How does a small protein hold on to an exposed strand edge, where backbone groups need hydrogen-bond partners and charged side chains lie close to nonpolar ones? That is the problem posed by this site on a bacterial acyl-CoA thioesterase. A 64-residue minibinder approaches it by pairing its first strand with the target's strand and laying its second helix against a neighbouring target helix.

Target sequence: MNSDENKRIIETSFHVRYAETDAMAVVHHANYLIYFEEGRSQYMRDIGSDYAHIEASGFQLPVTETGIRYVGSLRYGQLATVRTWLEENRSRRVTFAYEVMNNESDKVLVSGFTRHVWTDTKGRVTRMPEEWKKLFESNFPA

Starting binder: DYVRSFYTDEEVRIEATVEEGGKTAKMPPAEIPNELLRQMDDPKMYILQTVMRLMDEGMAIINQ

All structures, and all verdicts on whether binding rises, falls or holds, are computed rather than measured. Each design makes one replacement in the running best, initially the starting binder, and only improvements are carried forward.

## Design 1

Q: Binder Y7, in the first strand, rests against target V63 and T64 and pairs with the T64 backbone. Which way does predicted binding move with Y to H at position 7?

A: Sharply downward. The variant cannot be placed reliably on the target. Histidine is smaller and more polar, and probably covers this patch poorly.

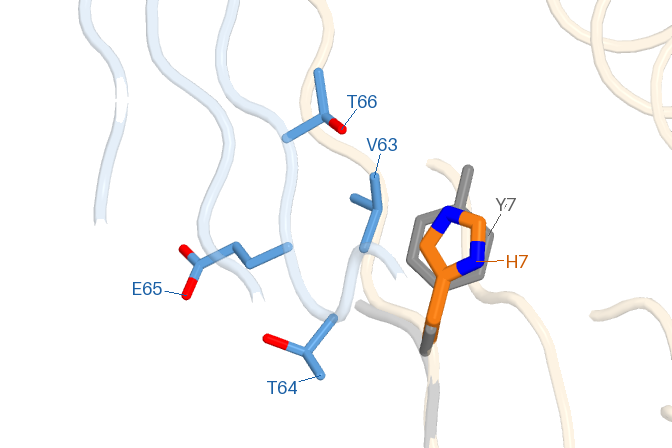
Y to H at position 7, with the old side chain gray, the new one orange, and target V63, T64, E65 and T66 blue. The close-ups each come from a single predicted structure, whose polar contacts are dashed; the description keeps to bonds found in a majority of the models.

## Design 2

Q: Binder D1, opening the same strand, hydrogen-bonds to target H29 and meets target Y70 through packing and backbone pairing. Does D to S at position 1 weaken or strengthen the modelled grip?

A: It strengthens it, and S1 is carried forward. Serine keeps both Y70 contacts and loses the H29 bond, while binder V51 gains contact with target A30. A small neutral residue may cost less than a carboxylate to withdraw from water here.

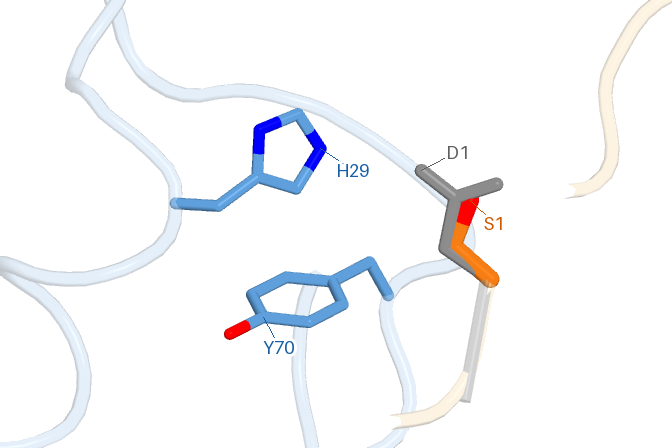
D to S at position 1, beside target H29 and Y70.

## Design 3

Q: Binder V51, in the second helix, now touches target A30. Where does V to M at position 51 land relative to the running best?

A: Far below it in predicted binding, with no dependable docked arrangement. The longer methionine plausibly crowds a space that suits compact valine.

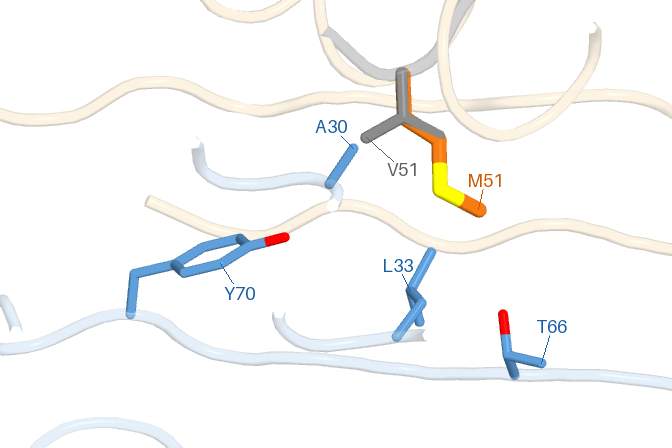
V to M at position 51, laid onto the earlier pose, near target A30, L33, T66 and Y70.

## Design 4

Q: Binder R4, in the first strand, lies against target E65 and forms a salt bridge with it, close to the like charge of target R115. Is R to K at position 4 predicted to bind more tightly or more loosely?

A: More loosely. Lysine retains both the packing and the salt bridge with E65, so the contacts do not explain the decline.

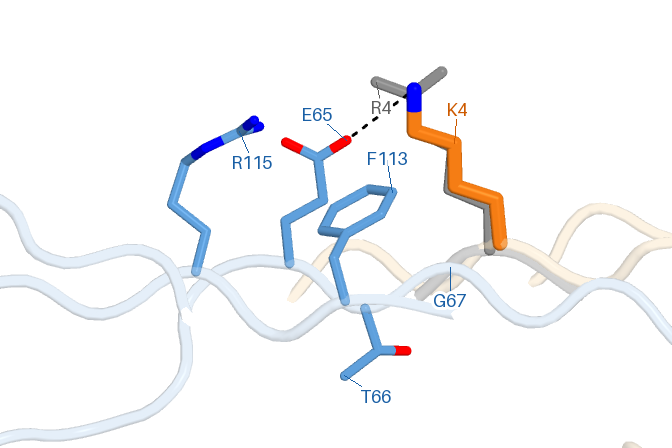
R to K at position 4, with target E65, T66, G67, F113 and R115.

## Design 5

Q: Binder S1 touches target Y70 and pairs with its backbone. In which direction does computed binding move with S to W at position 1?

A: Steeply downward, and no trustworthy pose emerges. The bulky indole may not fit while the end of the strand stays paired.

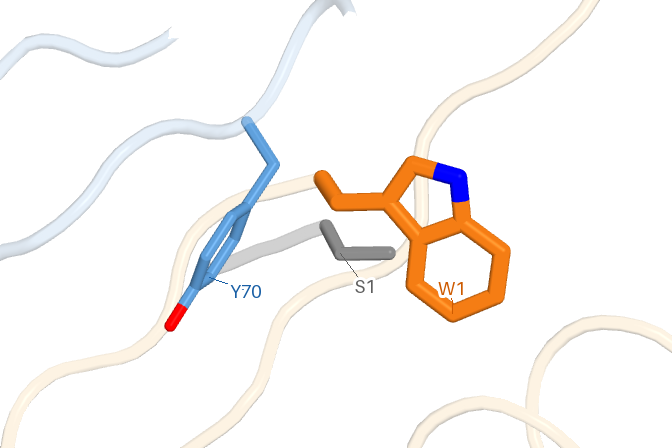
S to W at position 1, beside target Y70.

## Design 6

Q: Binder S5, in the first strand, contacts the target only through a backbone hydrogen bond with T66. Does S to I at position 5 weaken or strengthen the predicted grip?

A: It strengthens it greatly, and I5 joins the running best. Isoleucine keeps the backbone bond and reaches target L33. Binder R4 also gains contact with target F113, while binder Y2 loses target G67 and binder E19 loses its salt bridge to target R69. The likely benefit is nonpolar burial, helped by the preference of beta-branched residues for strands.

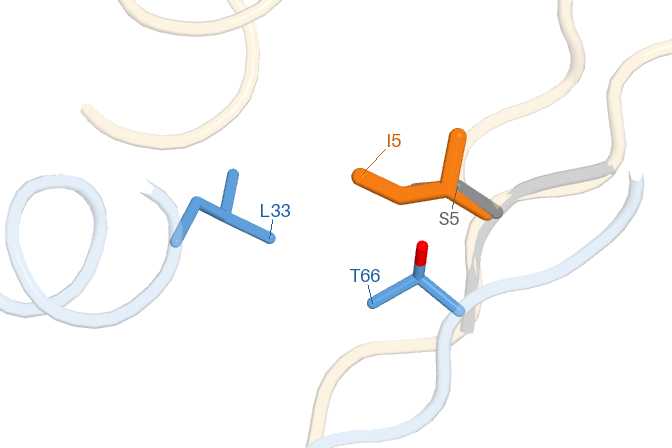
S to I at position 5, with target L33 and T66.

## Design 7

Q: Binder R4 now both bridges to target E65 and leans on target F113. Where does R to L at position 4 land in predicted binding?

A: On par with the running best, so R4 stays. Leucine only grazes target E65, T66, G67 and F113. This suggests that the salt bridge brings little net benefit, as is common when water competes for the charges.

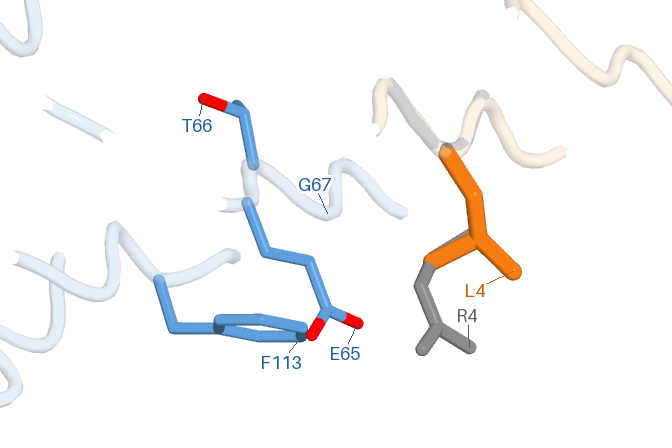
R to L at position 4, with target E65, T66, G67 and F113.

## Design 8

Q: Binder Y7 covers target V63 and T64 and bonds to the T64 backbone. Is L in its place, Y to L at position 7, expected to give a tighter or a looser binder?

A: Looser. Leucine keeps the same partners and the backbone bond, so no lost contact accounts for it. Since histidine also fares worse, tyrosine's broad ring may cover this surface particularly well.

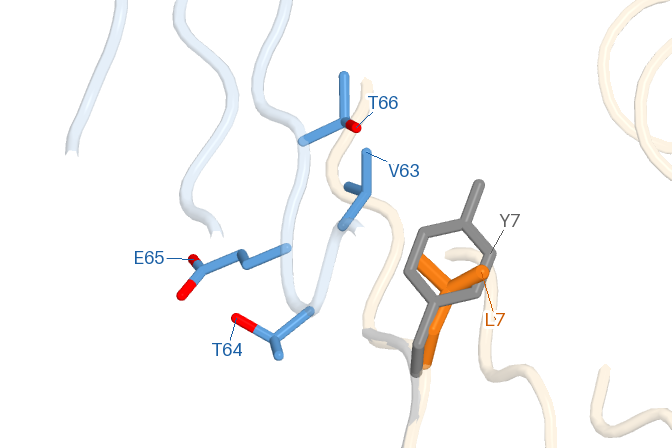
Y to L at position 8 minus one, that is position 7, with target V63, T64, E65 and T66.

## Design 9

Q: Binder R4 still engages target E65 and F113. Which way does modelled binding move with R to M at position 4?

A: It stays about flat, and R4 remains. Methionine lies against target E65, G67 and F113. Packing by a flexible neutral chain can apparently stand in for arginine's contacts.

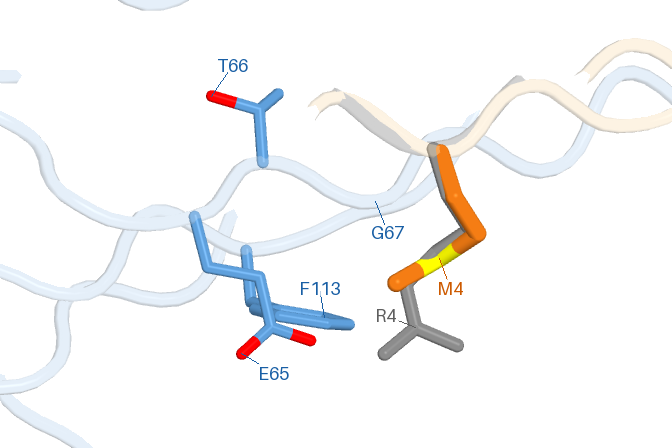
R to M at position 4, with target E65, T66, G67 and F113.

## Design 10

Q: Binder I5 nestles against target L33 and pairs with the backbone of target T66. Does I to D at position 5 weaken or strengthen the computed grip?

A: It weakens it severely, leaving the binder's placement uncertain. Aspartate would put a charge beside nonpolar L33 and is a poor strand former, and either could contribute.

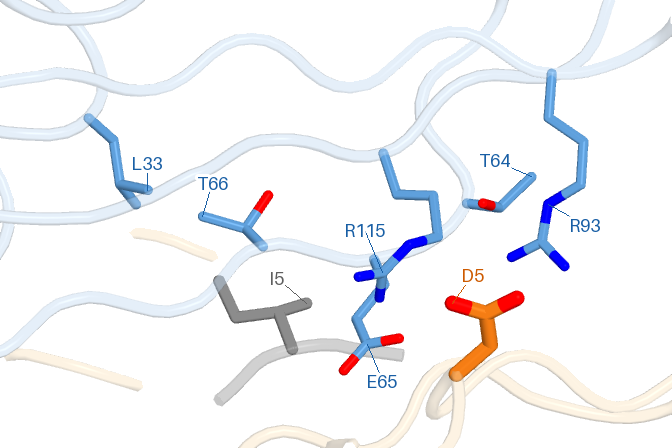
I to D at position 5, laid onto the earlier pose, near target L33, T64, E65, T66, R93 and R115.

## Design 11

Q: Binder M52, in the second helix, rests on target H28 and A30. Where does M to L at position 52 land relative to the running best?

A: Far below it, by prediction. The binder adopts a different pose, in which leucine touches target A30, L33 and I34 but not H28. Its shorter, branched shape may fit the original spot badly, despite similar hydrophobicity.

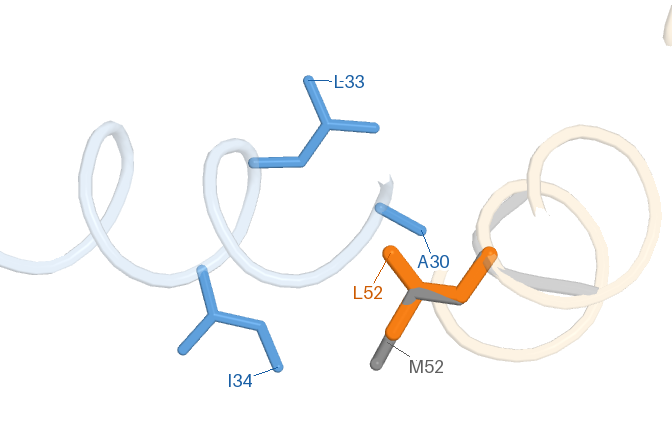
M to L at position 52, with the old binder laid onto the new pose, near target A30, L33 and I34.

## Design 12

Q: Binder S1 keeps its packing and backbone bond with target Y70. Is S to D at position 1, restoring the starting residue, predicted to bind more tightly or more loosely?

A: Much more loosely. The Y70 contacts persist, the hydrogen bond to target H29 returns, and binder E19 again bridges to target R69. As in design 2, the cost of partly burying aspartate may outweigh the extra polar contacts.

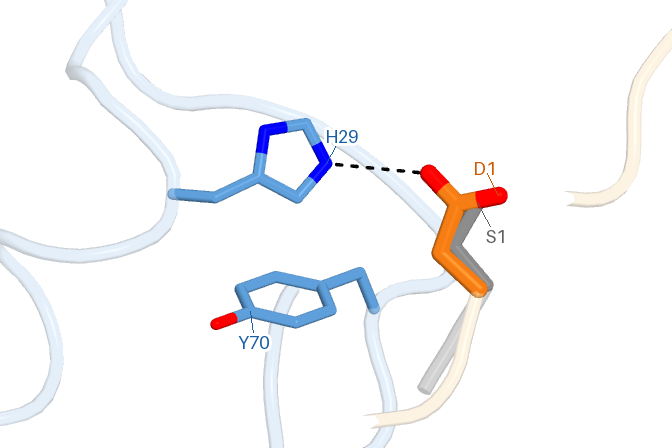
S to D at position 1, beside target H29 and Y70.

## Design 13

Q: Binder Y2, in the first strand, lies against target R69. In which direction does predicted binding move with Y to E at position 2?

A: Essentially nowhere, so Y2 stays. Glutamate also touches R69, without forming a salt bridge. The aromatic ring appears dispensable.

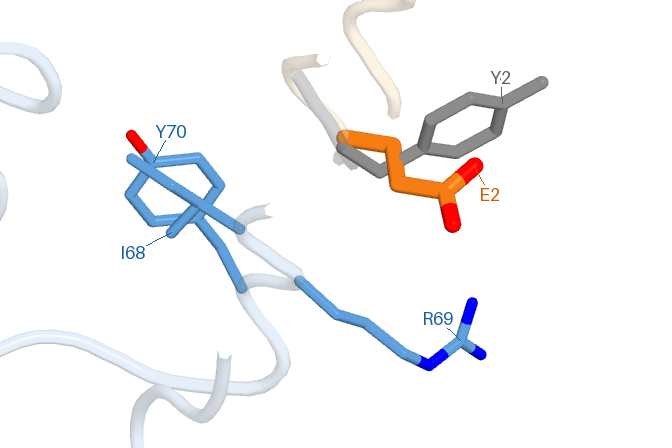
Y to E at position 2, with target I68, R69 and Y70.

## Design 14

Q: Binder R4 pairs its charge with target E65 and touches target F113. Does R to D at position 4 weaken or strengthen the modelled grip?

A: It weakens it greatly. The pose changes, and aspartate instead meets target R69 in a salt bridge. Neutral leucine and methionine are tolerated, so repulsion from E65 is a likelier cause than loss of the original bridge.

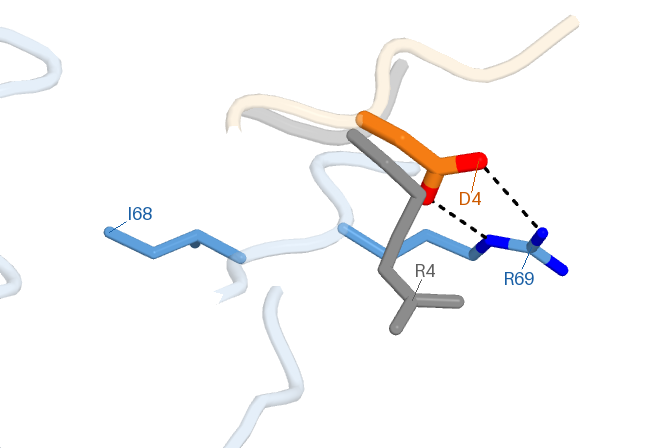
R to D at position 4, with the old binder laid onto the new pose, near target I68 and R69.

## Design 15

Q: Binder M52 sits against target H28 and A30. Where does M to Q at position 52 land in predicted binding?

A: Above the running best, and Q52 is carried forward. Glutamine keeps both contacts and adds hydrogen bonds to the backbone of target H29 and A30, while binder I5 gains packing with target T66. Glutamine has roughly methionine's reach, and its amide probably helps by satisfying backbone groups exposed where the target helix begins.

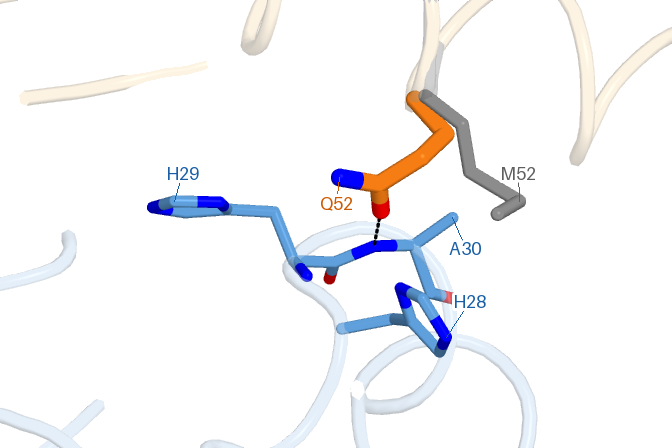
M to Q at position 52, with target H28, H29 and A30.

## Design 16

Q: Binder R4 bridges to target E65, touches target F113 and lies near positive target R115. Is R to V at position 4 expected to give a tighter or a looser binder?

A: Neither; predicted affinity roughly matches the running best, which keeps R4. Valine rests only on E65. Its strand preference and the removal of a like charge may offset the lost contacts.

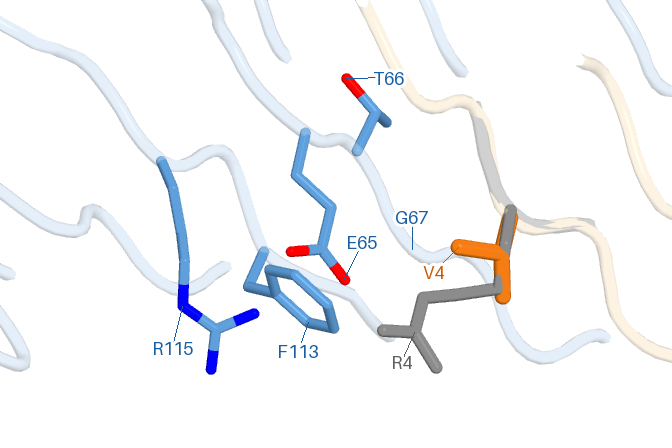
R to V at position 4, with target E65, T66, G67, F113 and R115.

## Design 17

Q: Binder E19, in the second strand, now has no lasting contact with the target. Which way does computed binding move with E to D at position 19?

A: It stays about level, and E19 remains. Aspartate likewise finds no stable partner, so shortening the chain presumably leaves the interface undisturbed.

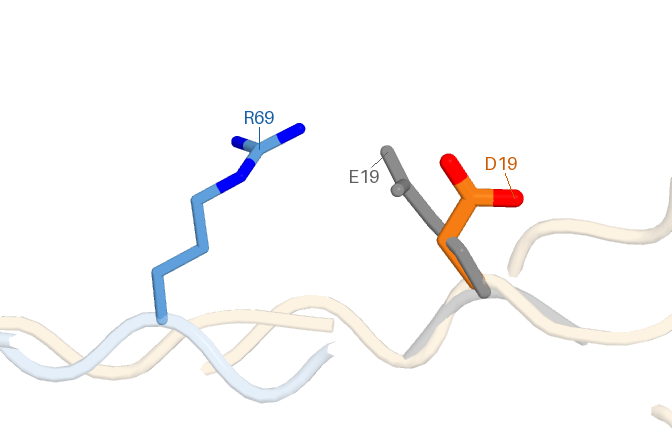
E to D at position 19, with target R69.

## Design 18

Q: Binder Y2 now only brushes target I68, R69 and Y70. Does Y to F at position 2 weaken or strengthen the predicted grip?

A: Neither; it is essentially unchanged, and Y2 stays. Phenylalanine skims the same residues, suggesting that the hydroxyl contributes little.

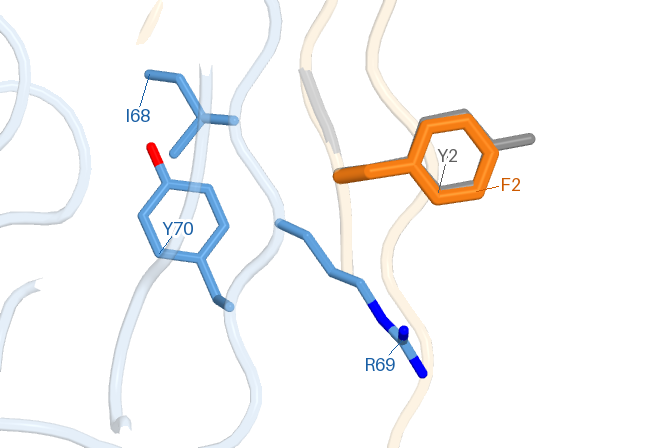
Y to F at position 2, with target I68, R69 and Y70.

## What the target wants

The overall best is design 15, predicted to bind far better than the start. It carries D to S at position 1, S to I at position 5 and M to Q at position 52.

Final binder: SYVRIFYTDEEVRIEATVEEGGKTAKMPPAEIPNELLRQMDDPKMYILQTVQRLMDEGMAIINQ

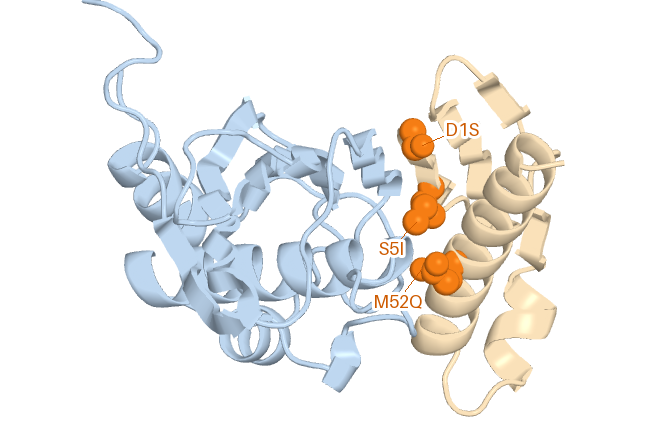
The whole final complex, with the target pale blue, the binder pale orange and the side chains that differ from the start as orange spheres.

The predictions favor a binder strand paired along the target's edge. In the confidently modelled final interface, binder positions 1, 3, 5 and 7 make backbone hydrogen bonds with target Y70, I68, T66 and T64, respectively. The preferred side chains are small, neutral serine at 1, nonpolar isoleucine at 5 against target L33, and tyrosine at 7 over target V63 and T64.

On the binder's helix, the predictions favor compact valine at 51 and glutamine at 52, which both packs and bonds to the backbone of target H29 and A30. Binder V3, F6, L48 and M55 supply further packing, though no replacement tests them. Binder positions 2 and 19 tolerate the changes tried, and position 4 accepts arginine, leucine, methionine or valine, although lysine fares worse.

The choices to avoid for predicted binding are aspartate at binder positions 1, 4 and 5, tryptophan at 1, histidine or leucine at 7, methionine at 51 and leucine at 52.